# Fitting a minibinder to a Bacillales DNA-binding protein

The surface covered by this 87-residue minibinder centres on a tryptophan and a phenylalanine of its target, a DNA-binding protein from Bacillales. Around them lie acidic side chains, an arginine and a patch containing cysteine and leucine.

Target sequence: MEYEVVYMKADYEPWWMFEDWEKMVQVRKHFETAEEAKGYLGELKNEFSAKYNYAEERNDCFFAYWSDCERMFCEGCDEDLQIFHGIISLVNGKPASITLINNSNI

Starting binder, the first lead: SREEARLRERIDELFSALVEAAREQPEFSPEDVAAVIRLLRDVLDSVRGDPDLSARDIRGAKRIMLRRFKAAGFEVDPRLEAAFRGR

The two are predicted to dock like this:
């Protein structure tokens, strides 16, 4: 089993996983065990919860954090786009919950 | 649900309208148009590939399609944008 936790920064939520999502990745870490991956995921979620005003989760493997004021002007769009700090947990390269694999310490 | 099915039809209509609009813009090369169609199809396939997507997700897809079309430099008719924005 190969476990990964990915941090991506994009103008869309992580659960979309558009073809360009890997270009938006800021940090990608590999783990041999679910426990190590859970630990890192927990650290990121704690950090982002403290840094950003809003959060949303999907399928226990996609986590989005943002604040209204963090936007990026898109000249082509002629508007400011919301920036999302996204976390994805992956098992064997596919989005999957890592908290359901073993008894986890939250 | 019946509401989600209606919204999916609206996303399909938006995709078709944006593809047609891209093809009608004479300053863009066929490669530019093909690239935009690929970006828009990526969003459409995400909606079609997940039968559990909510109405909010489908509206999110419409927002993203319009944004990506505009970001590529293509013009969006204000009436088209208003028709698909959020509702």
């Amino acid at each position: 089993m190969e476990y990964e936790v990915v941090y991506m920064k994009a103008d869309y939520e992580p659960w979309w996983m558009f073809e360009d999502w890997e270009k938006m990745v800021q940090v990608r870490k590999h783990f041999e065990t679910a426990e190590e991956a859970k630990g890192y995921l927990g650290e990121l979620k704690n950090e982002f919860s403290a840094k950003y005003n809003y959060a949303e989760e999907r399928n226990d493997c996609f986590f989005a954090y943002w604040s209204d004021c963090e936007r990026m002007f898109c000249e082509g769009c002629d508007e400011d786009l919301q920036i999302f700090h996204g976390i994805i947990s992956l098992v064997n390269g596919k989005p999957a919950s890592i908290t359901l694999i073993n008894n986890s310490n939250i | 649900s019946r509401e989600e099915a209606r919204l999916r039809e609206r996303i399909d209509e938006l995709f078709s309208a944006l593809v047609e609009a891209a093809r009608e813009q004479p300053e863009f090369s066929p490669e530019d148009v093909a690239a935009v169609i690929r970006l828009l199809r990526d969003v459409l396939d995400s909606v079609r590939g997940d039968p559990d997507l909510s109405a909010r997700d489908i509206r999110g897809a419409k927002r993203i399609m319009l944004r990506r079309f505009k970001a590529a430099g293509f013009e969006v008719d204000p009436r088209l944008e208003a028709a698909f924005r959020g509702r």

All structures and effects on binding described here are computed, not measured.

## 1. I64M

Suppose you could order I64M: would it bind better or worse than the starting binder?

Result: Worse; predicted binding drops sharply. The binder's Ile64, in helix 3, rests against target Trp16 and Phe18. With methionine, no reliable bound arrangement emerges. A compact, branched side chain may fit these rings better than a longer, flexible one.

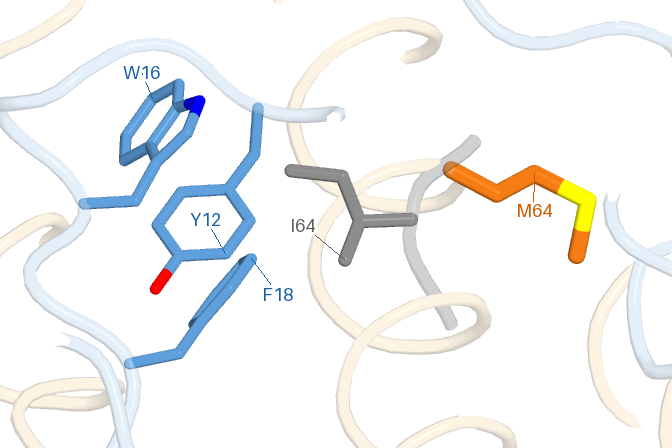
I64M with target Tyr12, Trp16 and Phe18, showing the old side chain in gray, the new in orange and target residues in blue. These views use one predicted model apiece and draw its polar contacts as dashes; the text goes by what most predictions agree on, which may be fewer bonds.

## 2. D42W

Could D42W boost affinity for the target?

Result: No, it is expected to reduce binding greatly. In binder helix 2, Asp42 touches target Phe18 and Glu19 and hydrogen-bonds to the Glu19 backbone, despite their like charges. Tryptophan leaves the binder's placement uncertain, perhaps because its bulk disrupts this close polar fit.

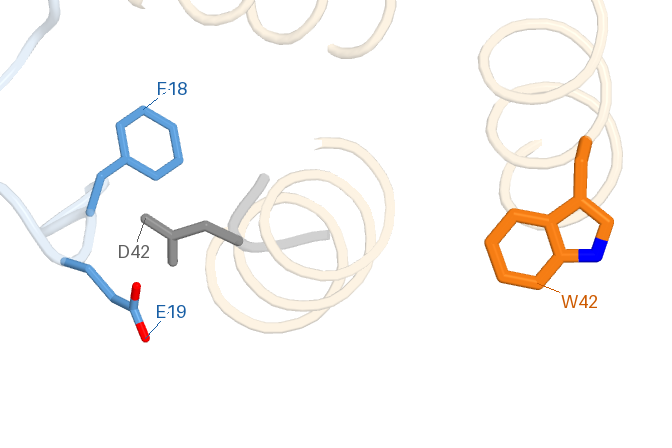
D42W overlaid on the earlier pose, beside target Phe18 and Glu19.

## 3. A61R

Is A61R going to bind the target worse?

Result: Yes, far worse in the prediction. The binder's Ala61, in helix 3, sits against target Trp16, and the arginine design finds no convincing fit. There is probably too little room for a long, charged side chain.

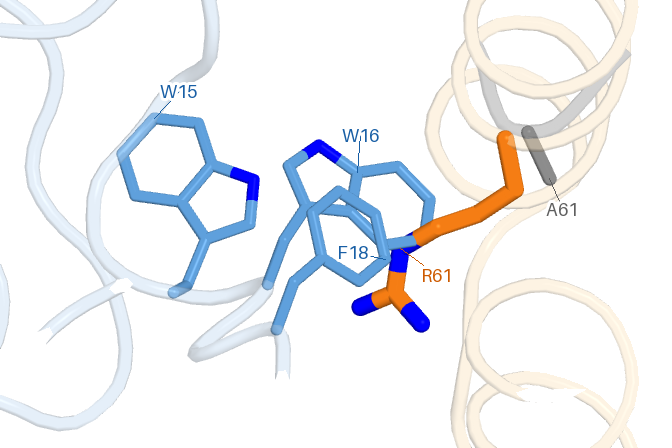
A61R overlaid on the earlier pose, near target Trp15, Trp16 and Phe18.

## 4. A71P

Would A71P outcompete the current lead?

Result: No, it is predicted to lose heavily. Binder Ala71 only grazes target Cys74, Gly76 and Cys77, yet proline leaves the complex poorly defined. Proline lacks the backbone hydrogen that helices use for bonding, so it may distort helix 3.

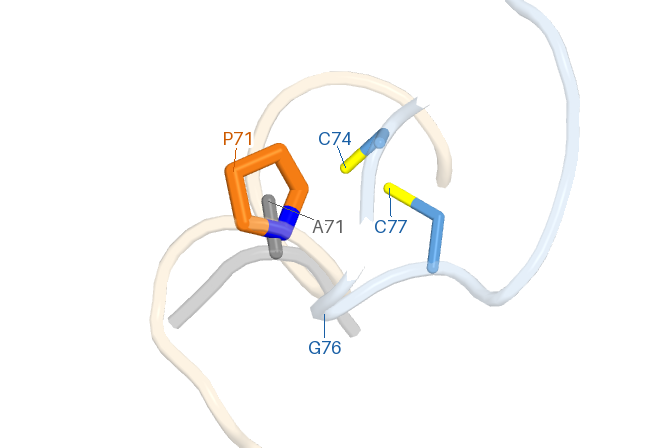
A71P overlaid on the earlier pose, near target Cys74, Gly76 and Cys77.

## 5. R68H

Does R68H bind better or worse than the current lead?

Result: Worse; computed binding falls steeply. From binder helix 3, Arg68 lies against target Phe18 and forms a salt bridge with Asp20. The histidine design cannot be placed reliably. Shorter and mostly neutral, histidine probably cannot do both jobs.

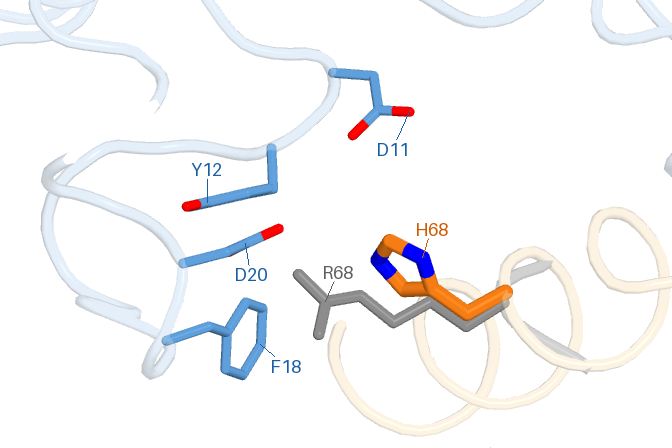
R68H overlaid on the earlier pose, with target Phe18 and Asp20.

## 6. R67Y

Could R67Y strengthen binding?

Result: No, modelled binding is much weaker. The binder's Arg67, also in helix 3, pairs with target Asp11 and touches Leu81. Tyrosine yields no dependable complex, plausibly because its ring cannot replace the charge pairing.

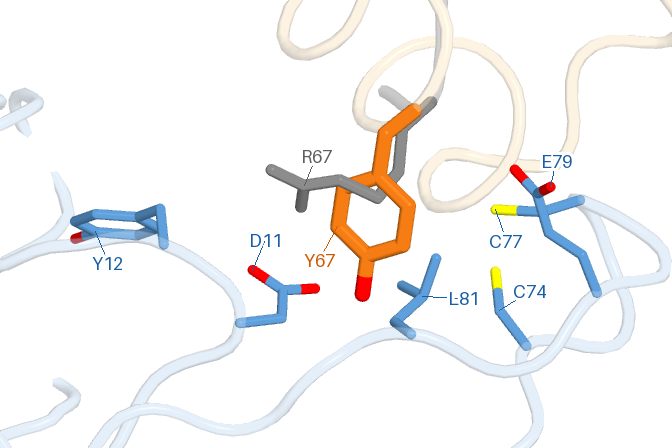
R67Y overlaid on the earlier pose, with target Asp11, Cys77 and Leu81.

## 7. R67Y/R68F/K70N

Will R67Y/R68F/K70N bind the target worse?

Result: Yes, it is predicted to be far worse. Binder Arg67, Arg68 and Lys70 form salt bridges from helix 3 to target Asp11, Asp20 and Glu79, respectively. With all three neutral, no clear binding mode appears. Lost charge pairing is a likely cause, although R67Y was already damaging alone and the other replacements' shares are unknown.

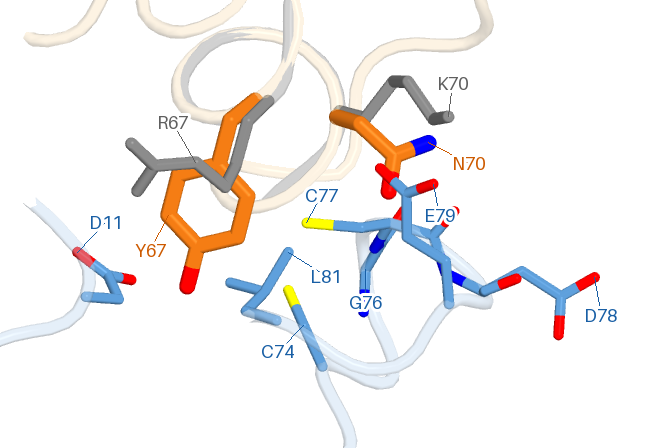
R67Y/K70N overlaid on the earlier pose, near target Asp11, Cys77, Glu79 and Leu81.

## 8. S46T

Would S46T beat the current lead for the target?

Result: Yes, by a wide predicted margin. In binder helix 2, Ser46 touches target Trp16, whereas threonine reaches both Trp16 and Phe18. The binder's loop residue Leu53 also gains contact with Trp16. Threonine keeps the hydroxyl and adds a methyl group, which may fill a small gap beside the rings. This design becomes the current lead, so S46T is carried forward.

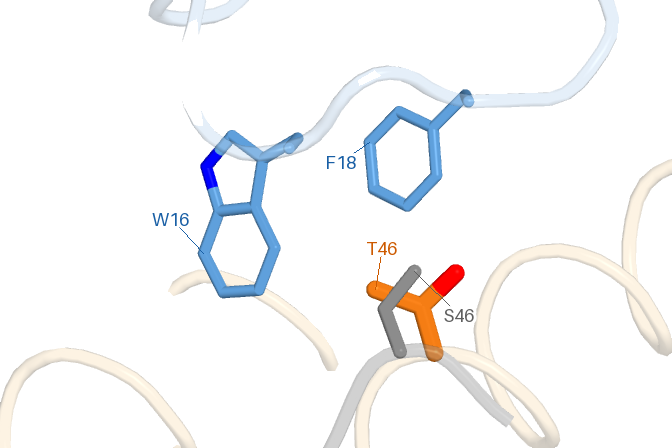
S46T beside target Trp16 and Phe18.

## 9. R56E

If you ordered R56E, should you expect better or worse binding than the current lead?

Result: Worse; predicted binding drops greatly. Binder Arg56, in helix 3, forms a salt bridge with target Glu56 while lying near target Arg58. Glutamate leaves the docking uncertain. It could suit Arg58, but repulsion from target Glu56 may outweigh that.

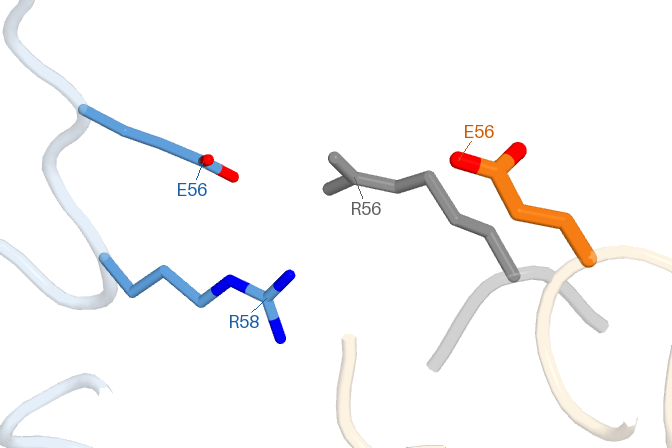
R56E overlaid on the earlier pose, with target Glu56 and Arg58.

## 10. V43W/R67W/R68L

Could V43W/R67W/R68L raise affinity?

Result: No, a large loss is expected. Binder Val43, in helix 2, and Arg68 both touch target Phe18, and Arg68 pairs with Asp20. In the current lead, Arg67 engages the side chain and backbone of target Asp11 and lies against Cys77 and Leu81. The new design has no trustworthy placement. Crowding and lost salt bridges could both contribute, but their effects cannot be separated.

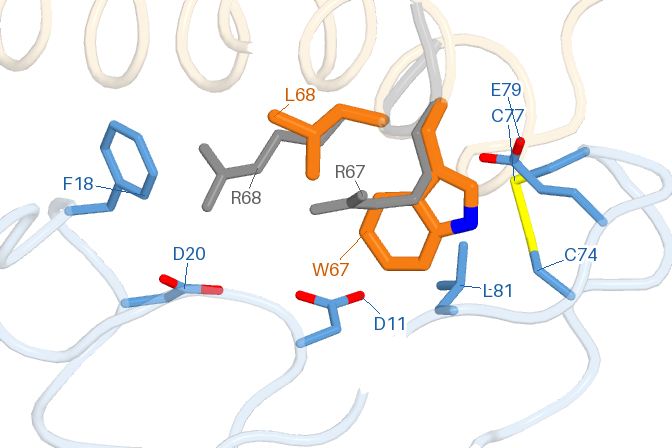
R67W/R68L overlaid on the earlier pose, with target Asp11, Phe18, Asp20 and Leu81.

## 11. D45E/T46Q/A71S

Is D45E/T46Q/A71S going to bind worse?

Result: Yes, computed binding is worse. Binder position 45, in helix 2, makes no lasting target contact with either side chain. Gln46 still touches target Trp16 and Phe18, and Ser71 only brushes the cysteine patch. Binder Val47 even gains contact with Trp16, and binder Arg56 a salt bridge to target Glu13. These contacts do not explain the decline, and no single replacement can be blamed.

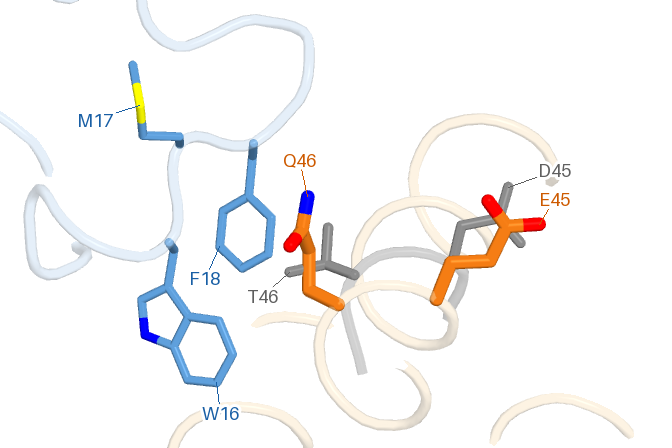
D45E/T46Q near target Trp16, Met17 and Phe18.

## 12. A71Y

Would A71Y outcompete the current lead?

Result: No, it is predicted to fall far behind. Where binder Ala71 skims target Cys74 and Cys77, tyrosine presses against Cys74. Binder Lys70 gains contact with target Gly76, but binder Ala61 loses Trp16. The large ring may shift helix 3, trading central packing for contacts at the edge.

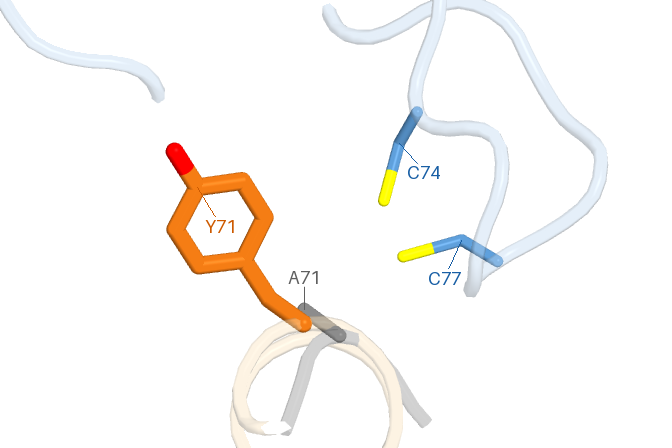
A71Y beside target Cys74 and Cys77.

## 13. D57E

Is D57E a better or worse binder than the current lead?

Result: Much worse, according to the prediction. Binder Asp57, in helix 3, forms a salt bridge with target Arg58. Glutamate keeps the charge, yet the complex becomes uncertain, suggesting that side-chain length matters here.

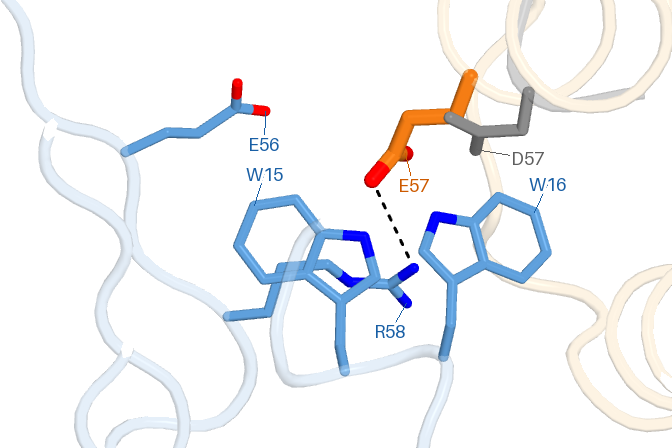
D57E with target Trp15, Trp16, Glu56 and Arg58.

## 14. E20R/L53F/K62M

Could E20R/L53F/K62M boost affinity?

Result: Yes, it is expected to improve binding. In the binder's loop, Phe53 takes over leucine's contact with target Trp16, possibly offering a broader, aromatic surface. Binder positions 20, in helix 1, and 62, in helix 3, make no persistent target contact before or after. They could still act through overall charge or folding, so the gain belongs to the set. All three replacements enter the current lead.

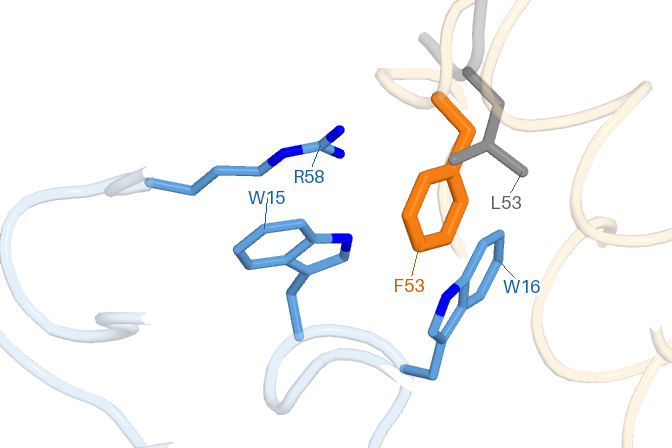
L53F near target Trp15, Trp16 and Arg58.

## 15. D42H

Will D42H bind the target worse?

Result: Yes, far worse as modelled. Binder His42 still touches target Phe18, but loses Glu19 and hydrogen-bonds to the Trp16 backbone instead. Binder Val43 gains contact with target Trp16, and binder Arg67 a salt bridge to Glu79. However, binder Thr46 loses Phe18, and binder Asp57 approaches the like charge of target Glu56. Removing the repulsion at position 42 apparently does not make up for this rearrangement.

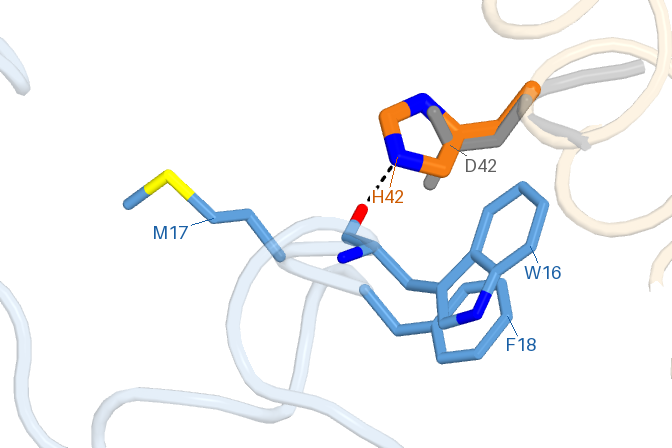
D42H with target Trp16, Met17 and Phe18, the old binder overlaid on the new pose.

## 16. V43F/F53L/R67K

Would V43F/F53L/R67K outcompete the current lead?

Result: No, it is predicted to lose by a wide margin. Binder Val43 and Phe53 touch target Phe18 and Trp16, respectively, while binder Arg67 hydrogen-bonds to the backbone of target Asp11 and meets Cys77 and Leu81. No credible complex emerges after the replacements. Phenylalanine may crowd position 43, leucine may cover less of Trp16, and lysine may miss arginine's hydrogen bond, but none is tested alone.

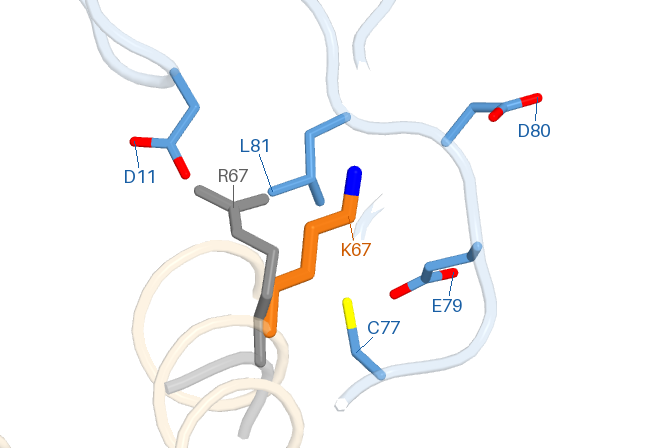
R67K with target Asp11, Cys77, Glu79 and Leu81.

## What this target wants from a binder

Design 14 is the best overall. It carries E20R/S46T/L53F/K62M and is predicted to bind far better than the start, with a confidently modelled interface.

Final sequence: SREEARLRERIDELFSALVRAAREQPEFSPEDVAAVIRLLRDVLDTVRGDPDFSARDIRGAMRIMLRRFKAAGFEVDPRLEAAFRGR

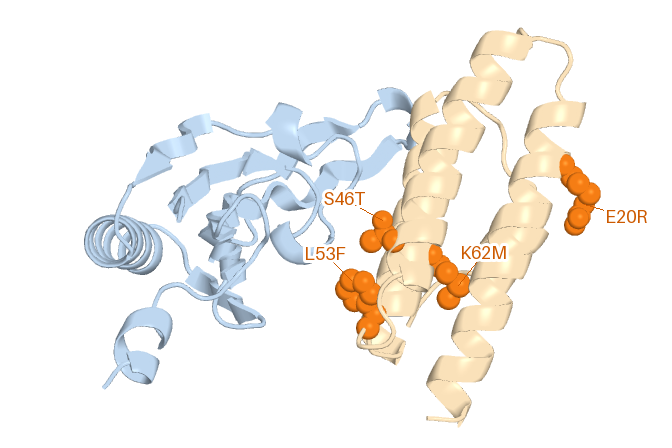
The final complex, with the target pale blue, the binder pale orange and the side chains that differ from the start as orange spheres.

The predictions favor a close fit around target Trp16 and Phe18, supplied by compact binder side chains: Val43, Thr46, Ala61 and Ile64. Threonine at 46 is the one improvement shown in isolation. An aromatic residue at binder position 53 is supported as part of a combination.

Around that centre, they favor polar side chains of the appropriate reach. Binder Asp42 bonds to the backbone of target Glu19, and binder Asp57 pairs with target Arg58. Binder Arg67 and Arg68 combine packing with polar contacts to target Asp11 and Asp20. At the edges, binder Arg38 pairs with target Glu19, and binder Lys70 rests on target Cys77.

The predictions disfavor rings at binder position 42, longer side chains at 57, 61 and 64, and proline or tyrosine at 71. They also argue against reversing the charge at 56 or giving up the arginines at 67 and 68. Extra contacts alone do not ensure better predicted binding, so the favored approach is to add packing at the aromatic centre while preserving the polar contacts around it.